Engineer: An arginine marks this site on a peptidyl-prolyl cis-trans isomerase from a candidate division Zixibacteria bacterium.

The target sequence is: MKAAGNPIVIIKTNMGDITLEVFEKETPIHAKNFLDRVDKKLYDGTIFHRVVKGFVIQGGDPTGTGMGAPDEPKLADEVSPYSNIRPYISMARSSAGASASQFYINLKDNSFLDKQKFSPFAKVIGGMDVVDRIANVAVNNPQETRPIEPVTMIKVYRKK

The 64-residue starting minibinder is: METPEEILARLRRKFERGEQLTEDEEELVMAYMLYPEGPVFKSASRLYAALAEDDERRRRRRRQ

This is the structural model for those sequences.
Amino acid sequence: MKAAGNPIVIIKTNMGDITLEVFEKETPIHAKNFLDRVDKKLYDGTIFHRVVKGFVIQGGDPTGTGMGAPDEPKLADEVSPYSNIRPYISMARSSAGASASQFYINLKDNSFLDKQKFSPFAKVIGGMDVVDRIANVAVNNPQETRPIEPVTMIKVYRKK
Amino acid sequence: METPEEILARLRRKFERGEQLTEDEEELVMAYMLYPEGPVFKSASRLYAALAEDDERRRRRRRQ
């Protein structure tokens, strides 16, 4: 096996494909959790349940509600050398730690999030035009910003 | 030390008094919008929506 670069993940959505580079070396806690869930097909059939124009799109919750599964563990904090700017990806989080399932894609310079312990573990390397189209779908209301027509991650898998 | 709920309540009252939030305060509201669904997210998203509506209202006045 060649000395490969970072793992590549494809998110096949009903609106097109998004290609990610995952920083397994720089952010091993969050990256390995994400890749493990990808390998176990735990993102297949999940949605982008929250879309905030000019800020982020967020998804990956197995329940589809944004609450997360009842027994879902929190991930430990880790320091990333990357910033929360377009098109970088971080796990959602609370004061209790990072979500094991929910991630968001930055649509603009959100570098203020870096000091709030949101640690980028991946970035979009293809399909940012798809992400932008997702960001512009009709939503239910200004508070929840849930797409009226679901944006589904049909299949999420590693490339080769 | 204030919890996220206490911070959001204080910022909401500041906004309701007609005071402008600082850039840092608005950024904190946006960070809390990235919480999983629950009381913190709900409070942050409602305040964010209100801030956006107020900013749009101010923009309309400047154009007129």
């Amino acid at each position: 096996m060649k000395a490969a670069g970072n793992p590549i993940v494809i998110i096949k959505t009903n609106m097109g494909d998004i290609t990610l580079e995952v920083f397994e070396k720089e952010t091993p806690i969050h990256a390995k959790n994400f890749l493990d869930r990808v390998d176990k097909k735990l993102y297949d059939g999940t949605i982008f349940h929250r879309v905030v124009k000019g800020f982020v799109i967020q998804g990956g919750d197995p329940t589809g509600t944004g609450m997360g599964a009842p027994d879902e563990p929190k991930l430990a904090d880790e320091v990333s050398p990357y910033s929360n700017i377009r098109p970088y990806i971080s796990m959602a989080r609370s004061s209790a730690g990072a979500s094991a399932s929910q991630f968001y894609i930055n649509l603009k310079d959100n570098s203020f999030l870096d000091k709030q312990k949101f640690s980028p573990f991946a970035k979009v390397i293809g399909g940012m035009d798809v992400v932008d189209r997702i960001a512009n779908v009709a939503v239910n209301n200004p508070q929840e910003t849930r797409p009226i027509e679901p944006v589904t991650m049909i299949k999420v898998y590693r490339k080769k | 030390m204030e919890t996220p709920e206490e911070i959001l309540a204080r910022l909401r009252r500041k906004f309701e008094r007609g005071e402008q939030l600082t850039e840092d305060e608005e950024e904190l509201v946006m960070a809390y919008m990235l919480y999983p669904e629950g009381p913190v997210f709900k409070s942050a998203s409602r305040l964010y929506a209100a801030l956006a509506e107020d900013d749009e209202r101010r923009r309309r006045r400047r154009r007129q």

How do they meet?

Analyst: All structures here are computed, and every effect reflects a structure predictor's rating of the interface, with nothing measured. That arginine, target R50, hydrogen-bonds to the binder backbone at M33 and Y35. The binder's second helix sets L34 among target F55, V56, Y104, L113 and F118. A loop follows, and the third helix reaches target P142 and Q143.

Engineer: Take binder replacements E27R, Y35D, E37R and Y48F. E27 starts against target F112, Y35 against R93 and S94, and E37 against G66 and M67, while Y48 grazes V52.

Analyst: Predicted affinity falls sharply. No reliable pose emerges, so contacts cannot explain the loss.

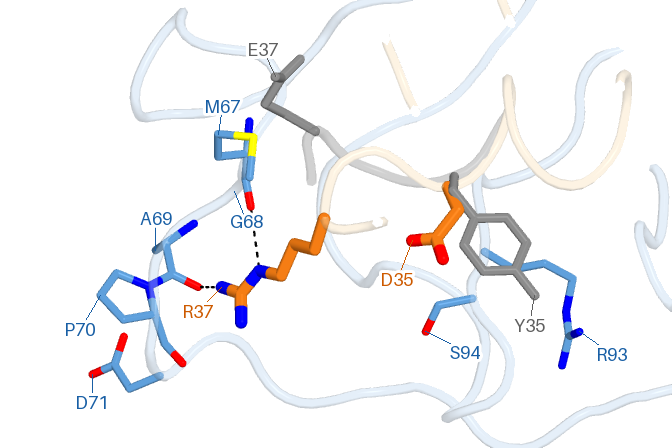
Binder E37R and Y35D near target M67, R93 and S94, with old side chains gray, new ones orange and target residues blue. Throughout, dashed lines are the polar contacts of just the one model drawn; the text goes by what most predictions agree on, which may be fewer bonds.

Engineer: What about M30Q and F41T? M30 rests on target F55 and F112, and F41, in the third helix, on R50.

Analyst: Computed binding is about the same. Q30 keeps both aromatic partners, and T41 hydrogen-bonds to target R50, perhaps offsetting the lost bond between that arginine and binder Y35.

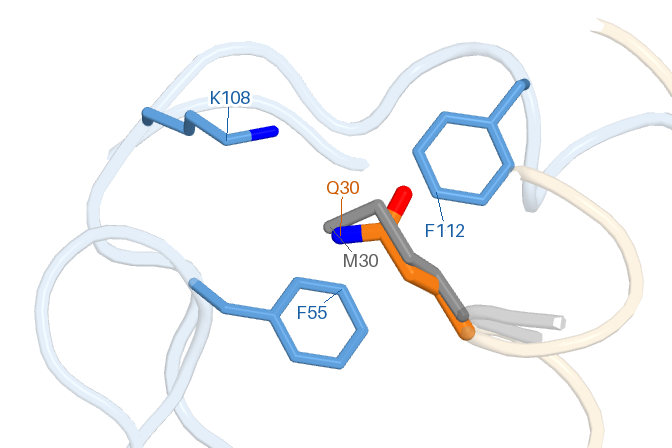
Binder M30Q beside target F55 and F112.

Engineer: And A31D, where alanine touches target Q116, with Y35L, where tyrosine meets R93, S94 and S95?

Analyst: Predicted affinity is much lower. D31 still touches target Q116, but L35 retains only its backbone bond to R50. Lost loop contacts or a poorly accommodated charge could be responsible.

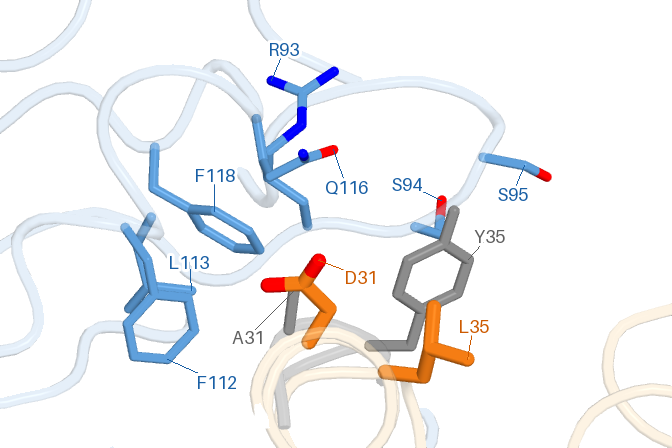
Binder Y35L and A31D with target R93, S94 and Q116.

Engineer: Suppose E27D, A31K, E37L and A49D come together, altering contacts with target F112, Q116, M67 and P142, respectively.

Analyst: Computed binding goes down steeply. The binder's placement becomes uncertain, leaving the cause unresolved.

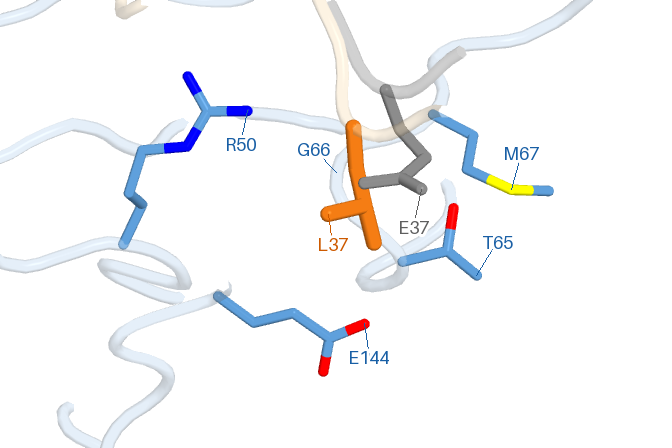
Binder E37L near target R50, G66 and M67.

Engineer: How about D24E, A31S, E37P and R46A? D24 and R46 only brush the target, A31 meets its Q116, and E37 bonds backbone to backbone with its G66.

Analyst: The combination is predicted to be very harmful, and yields no dependable pose. Proline lacks a backbone NH and might distort the loop, but its effect is not isolated.

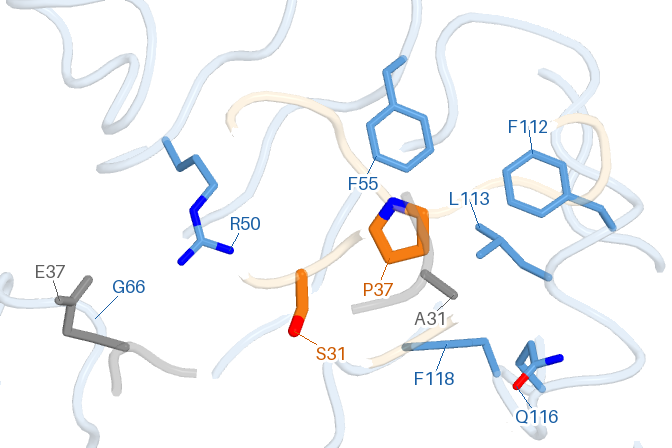
Binder E37P and A31S, laid onto the earlier pose, near target G66 and Q116.

Engineer: Within the loop, what do P36D and E37L do? P36 lightly touches several target residues, and E37 lies on target G66 and M67.

Analyst: Predicted affinity falls. D36 gains a backbone bond to target R93 and L37 keeps the one to G66, but binder Y35 loses its bonds to target R50 and S95. That may be an unfavorable exchange.

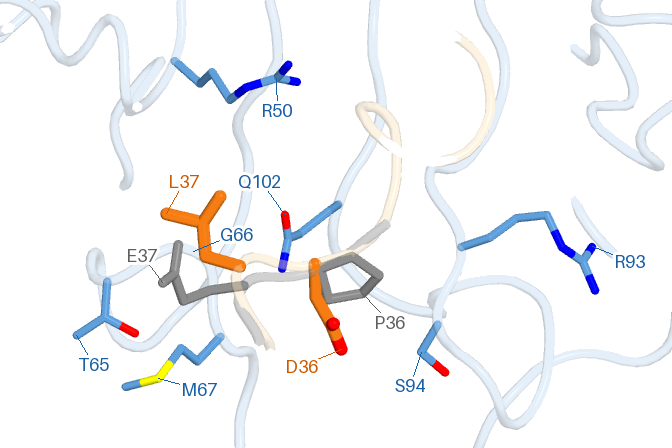
Binder P36D and E37L with target G66, M67 and R93.

Engineer: Consider E27V, A31F, F41W and S45T, at positions touching target F112, Q116, R50 and Q143, respectively.

Analyst: Predicted affinity is far lower, with no trustworthy pose. The larger rings might crowd the interface, though no contacts establish that.

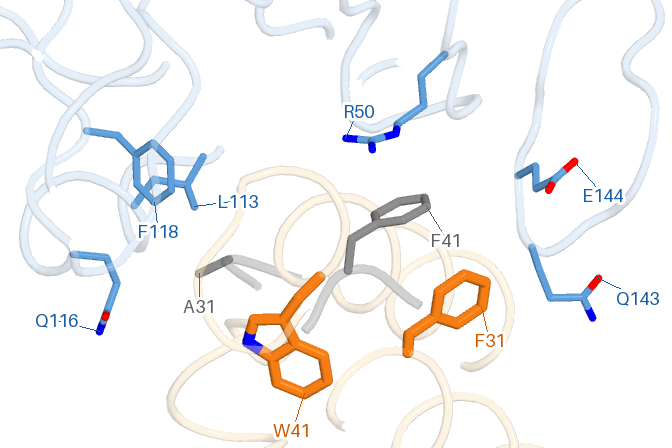
Binder A31F and F41W, laid onto the earlier pose, near target Q116 and R50.

Engineer: What of E26K and Y35Q? E26 has no consistent partner, while Y35 lies against target R93 and S94 and bonds to R50 and S95.

Analyst: Predicted affinity rises, and this variant replaces the start as the running best. Q35 keeps target R50 and S94, binder P36 gains target Q102, and K26 has no steady contact. The loop may settle better, or the charge change may help.

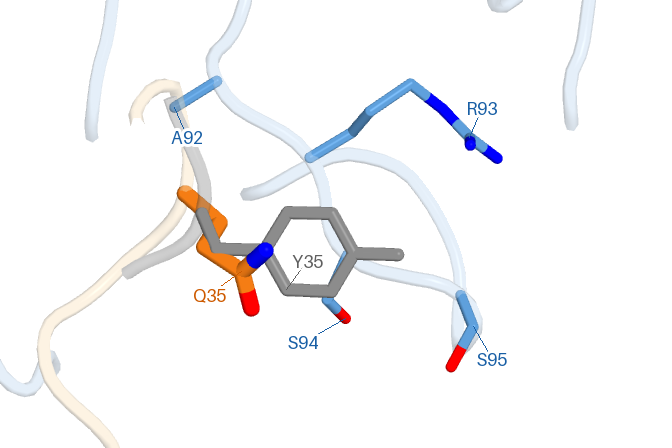
Binder Y35Q beside target R93, S94 and S95.

Engineer: From there, take Q35Y, at that contact with target S94, plus S45G, where serine touches target Q143.

Analyst: Computed binding holds level, so neither is kept. Y35 meets target R93, S94 and F118, G45 has little contact, and binder E37 moves from target G66 to S94 and S95. Glutamine thus seems dispensable at 35.

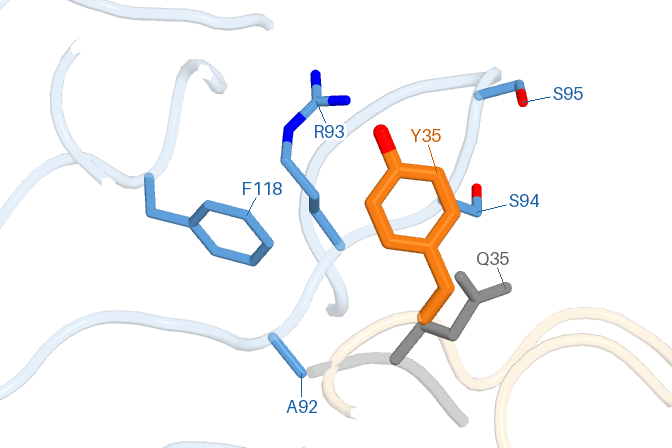
Binder Q35Y with target R93, S94 and F118.

Engineer: And E27R with Q35D? E27 leans on target F112, while Q35 engages R50 and S94.

Analyst: Computed binding goes down sharply, and the pose is uncertain. Both new residues also appear in the first variant, suggesting that at least one is poorly tolerated.

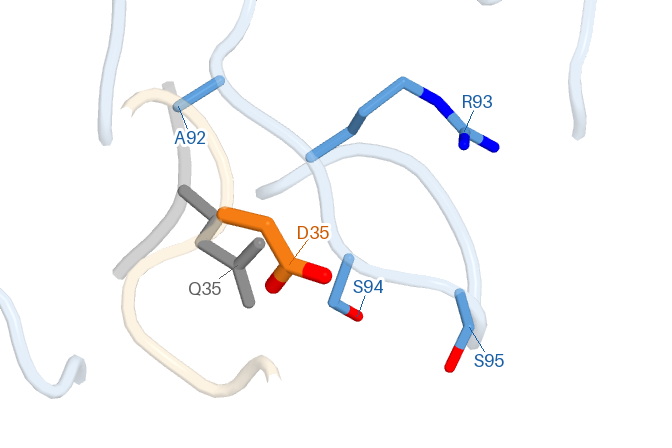
Binder Q35D near target R93, S94 and S95.

Engineer: What happens with L28M, A31K, Q35Y and E37W? L28 skims target Q116, A31 touches it, Q35 meets S94, and E37 has a salt bridge to R50 in the running best.

Analyst: Predicted affinity is lower. K31 hydrogen-bonds to target Q116, Y35 bonds to S95 and W37 reaches E144, but the salt bridge disappears. Its loss may outweigh the additions.

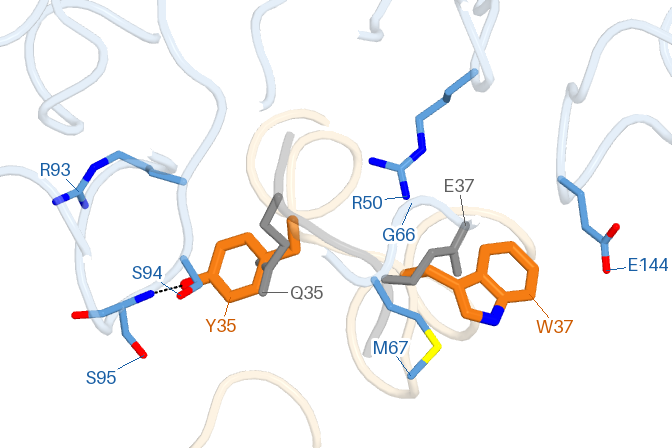
Binder E37W and Q35Y with target R50, M67, S94 and E144.

Engineer: Take M30W, A31R, R46T and A49R. M30 covers target F55 and F112, A31 meets Q116, R46 grazes Q143, and A49 contacts P142 and Q143.

Analyst: This set is predicted to be strongly harmful. W30 keeps both partners, while R49 loses target Q143. R31 bonds to target Q116 but approaches R93, so charge repulsion may contribute.

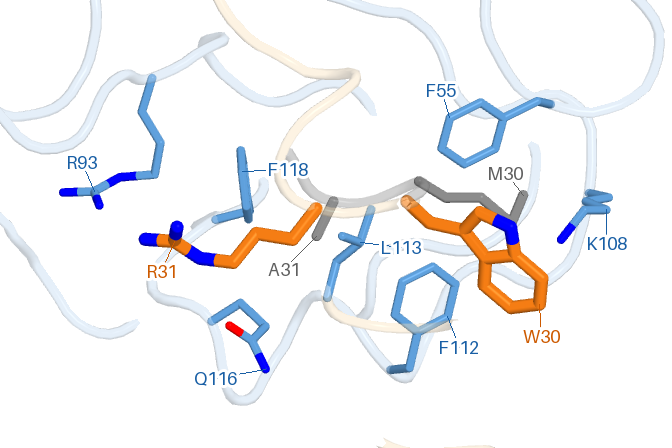
Binder A31R and M30W near target F55, R93, F112 and Q116.

Engineer: How do A31M, Q35Y, P36T and F41N fare? The old residues lie against target Q116, S94, Q102 and R50, respectively.

Analyst: Computed binding goes up, and all four join K26 in the running best. M31 spans target L113, Q116 and F118, Y35 also reaches F118, T36 bonds backbone to backbone with R93, and N41 nearly lets go of R50. Fuller coverage of the hydrophobic patch is a plausible reason, though no single replacement can take the credit.

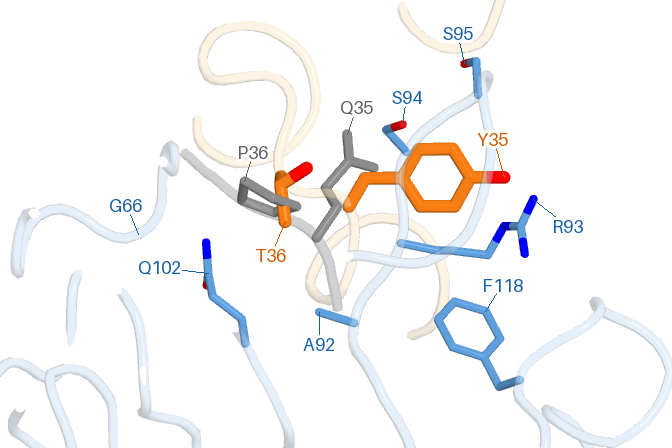
Binder P36T and Q35Y with target R93, S94 and F118.

Engineer: What about G38P and Y48F in the third helix? G38 brushes target M67, and Y48 now rests on V52.

Analyst: They are predicted to be harmless, without a gain, and are not carried forward. P38 contacts target M67 and F48 keeps V52, suggesting the tyrosine hydroxyl matters little.

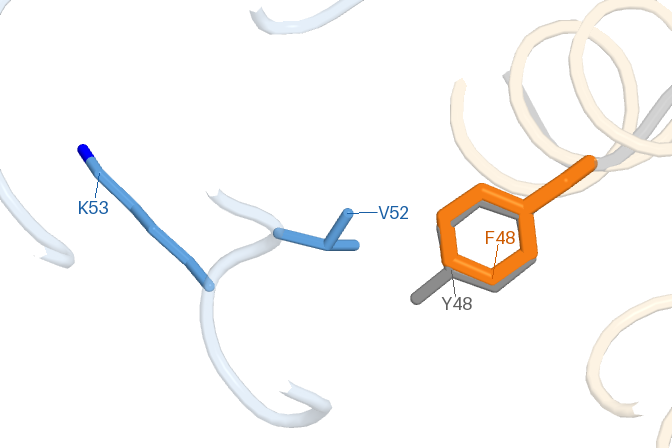
Binder Y48F beside target V52 and K53.

Engineer: And Y35D, E37D, S45E and R46W? Y35 touches target R93, S94 and F118, E37 bonds to S95, S45 bonds to R50, and R46 meets Q143.

Analyst: Predicted affinity falls. E45 forms a salt bridge with target R50, but D35 keeps only S94, and D37 and W46 make scant contact. The weakened loop contacts probably cost more than the bridge supplies.

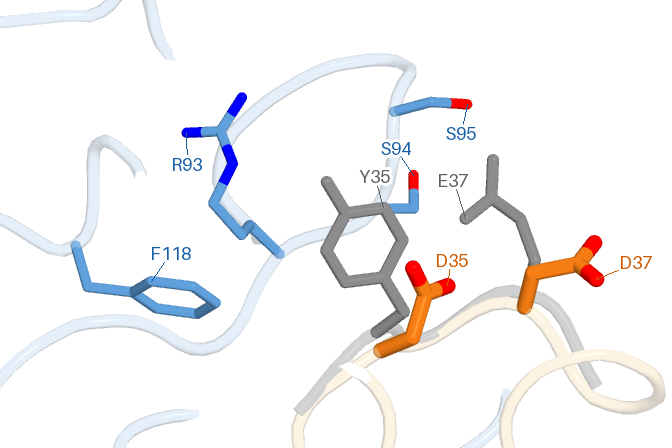
Binder Y35D and E37D near target R93, S94, S95 and F118.

Engineer: Consider M30L, over target F55 and F112, with R61A, where the binder's arginine has no regular partner.

Analyst: Predicted affinity is essentially unchanged, and the running best stands. L30 touches both rings, so methionine appears replaceable here.

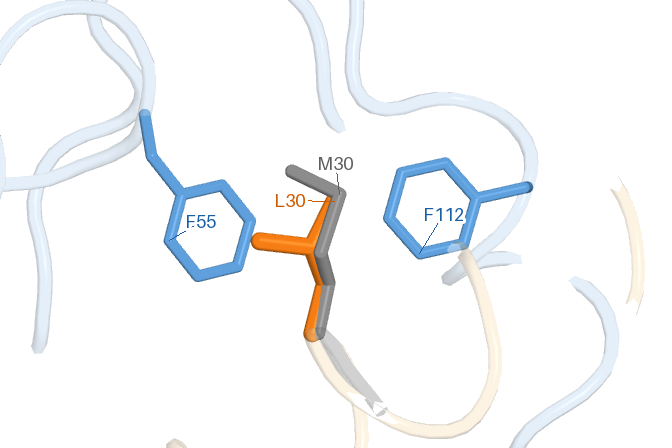
Binder M30L with target F55 and F112.

Engineer: What follows from M31Q, E37K, N41L and S45R? M31 covers target L113, Q116 and F118, E37 bonds to S95, N41 grazes R50, and S45 bonds to it.

Analyst: Computed binding goes down a long way. Q31 retains only target Q116, K37 moves to M67, and R45 sits near the positive R50. Lost packing, lost hydrogen bonds and repulsion could all contribute.

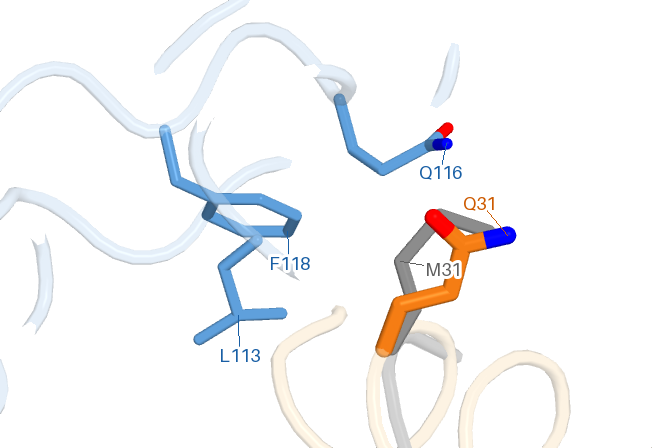
Binder M31Q beside target L113, Q116 and F118.

Engineer: Suppose the replacements are E27L, L34V, E37R and N41Q. E27 touches target F112, L34 fills the pocket around Y104, E37 bonds to S95, and N41 skims R50.

Analyst: Predicted affinity is much lower. The binder shifts, V34 meets target R50 instead of the pocket, and R37 trades S95 for M67. Valine may be too short to anchor the helix, although the other replacements cloud that reading.

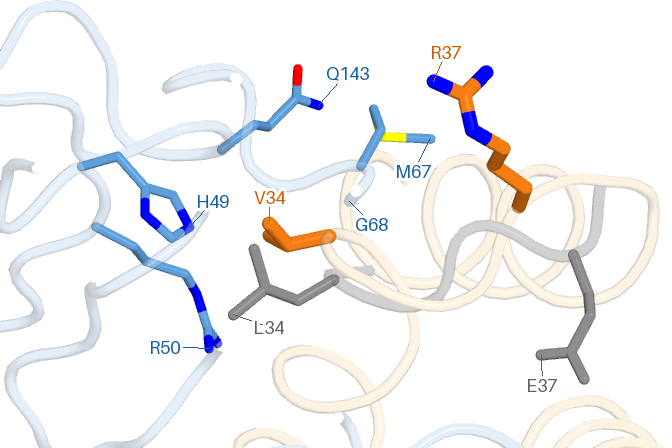
Binder L34V and E37R near target R50 and M67, with the old binder laid onto the new pose.

Engineer: And E27S with E37D? E27 rests on target F112, while E37 touches S94 and bonds to S95.

Analyst: Computed binding stays about level, and neither is kept. Both shorter residues preserve those contacts, so glutamate's full length seems unnecessary.

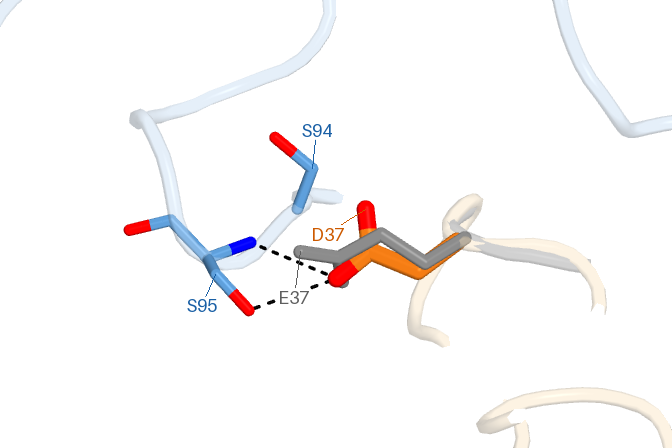
Binder E37D with target S94 and S95.

Engineer: Which design comes out best overall?

Analyst: The one carrying E26K, A31M, P36T and F41N, with tyrosine restored at 35. Its predicted affinity is higher than the start's, and its interface is modelled with confidence.

Its sequence is: METPEEILARLRRKFERGEQLTEDEKELVMMYMLYTEGPVNKSASRLYAALAEDDERRRRRRRQ

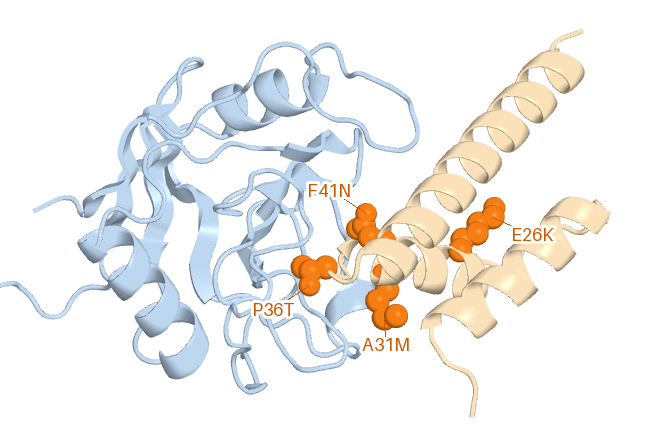
The final complex, with the target pale blue, the binder pale orange and side chains that differ from the start as orange spheres.

Engineer: So what does this target want from a binder?

Analyst: Every variant combines replacements, so individual preferences are inferred. The predictions favor hydrophobic coverage from the second helix: leucine at binder 34 among target F55, Y104, L113 and F118, methionine at 31 over L113 and F118, and M33 offering its backbone to target R50. Binder position 30 accepts methionine, leucine or glutamine against target F55 and F112.

In the binder loop, they favor tyrosine or glutamine at 35, threonine at 36 alongside M31 and Y35, and an acidic residue at 37 that can hydrogen-bond to target S95. In the third helix, they favor small residues at 45 and 49, and accept tyrosine or phenylalanine at 48 against target V52.

They disfavor combinations that shorten binder L34, put a charge at 31, place aspartate at 35, remove the acid at 37, or bring a positive side chain close to target R50.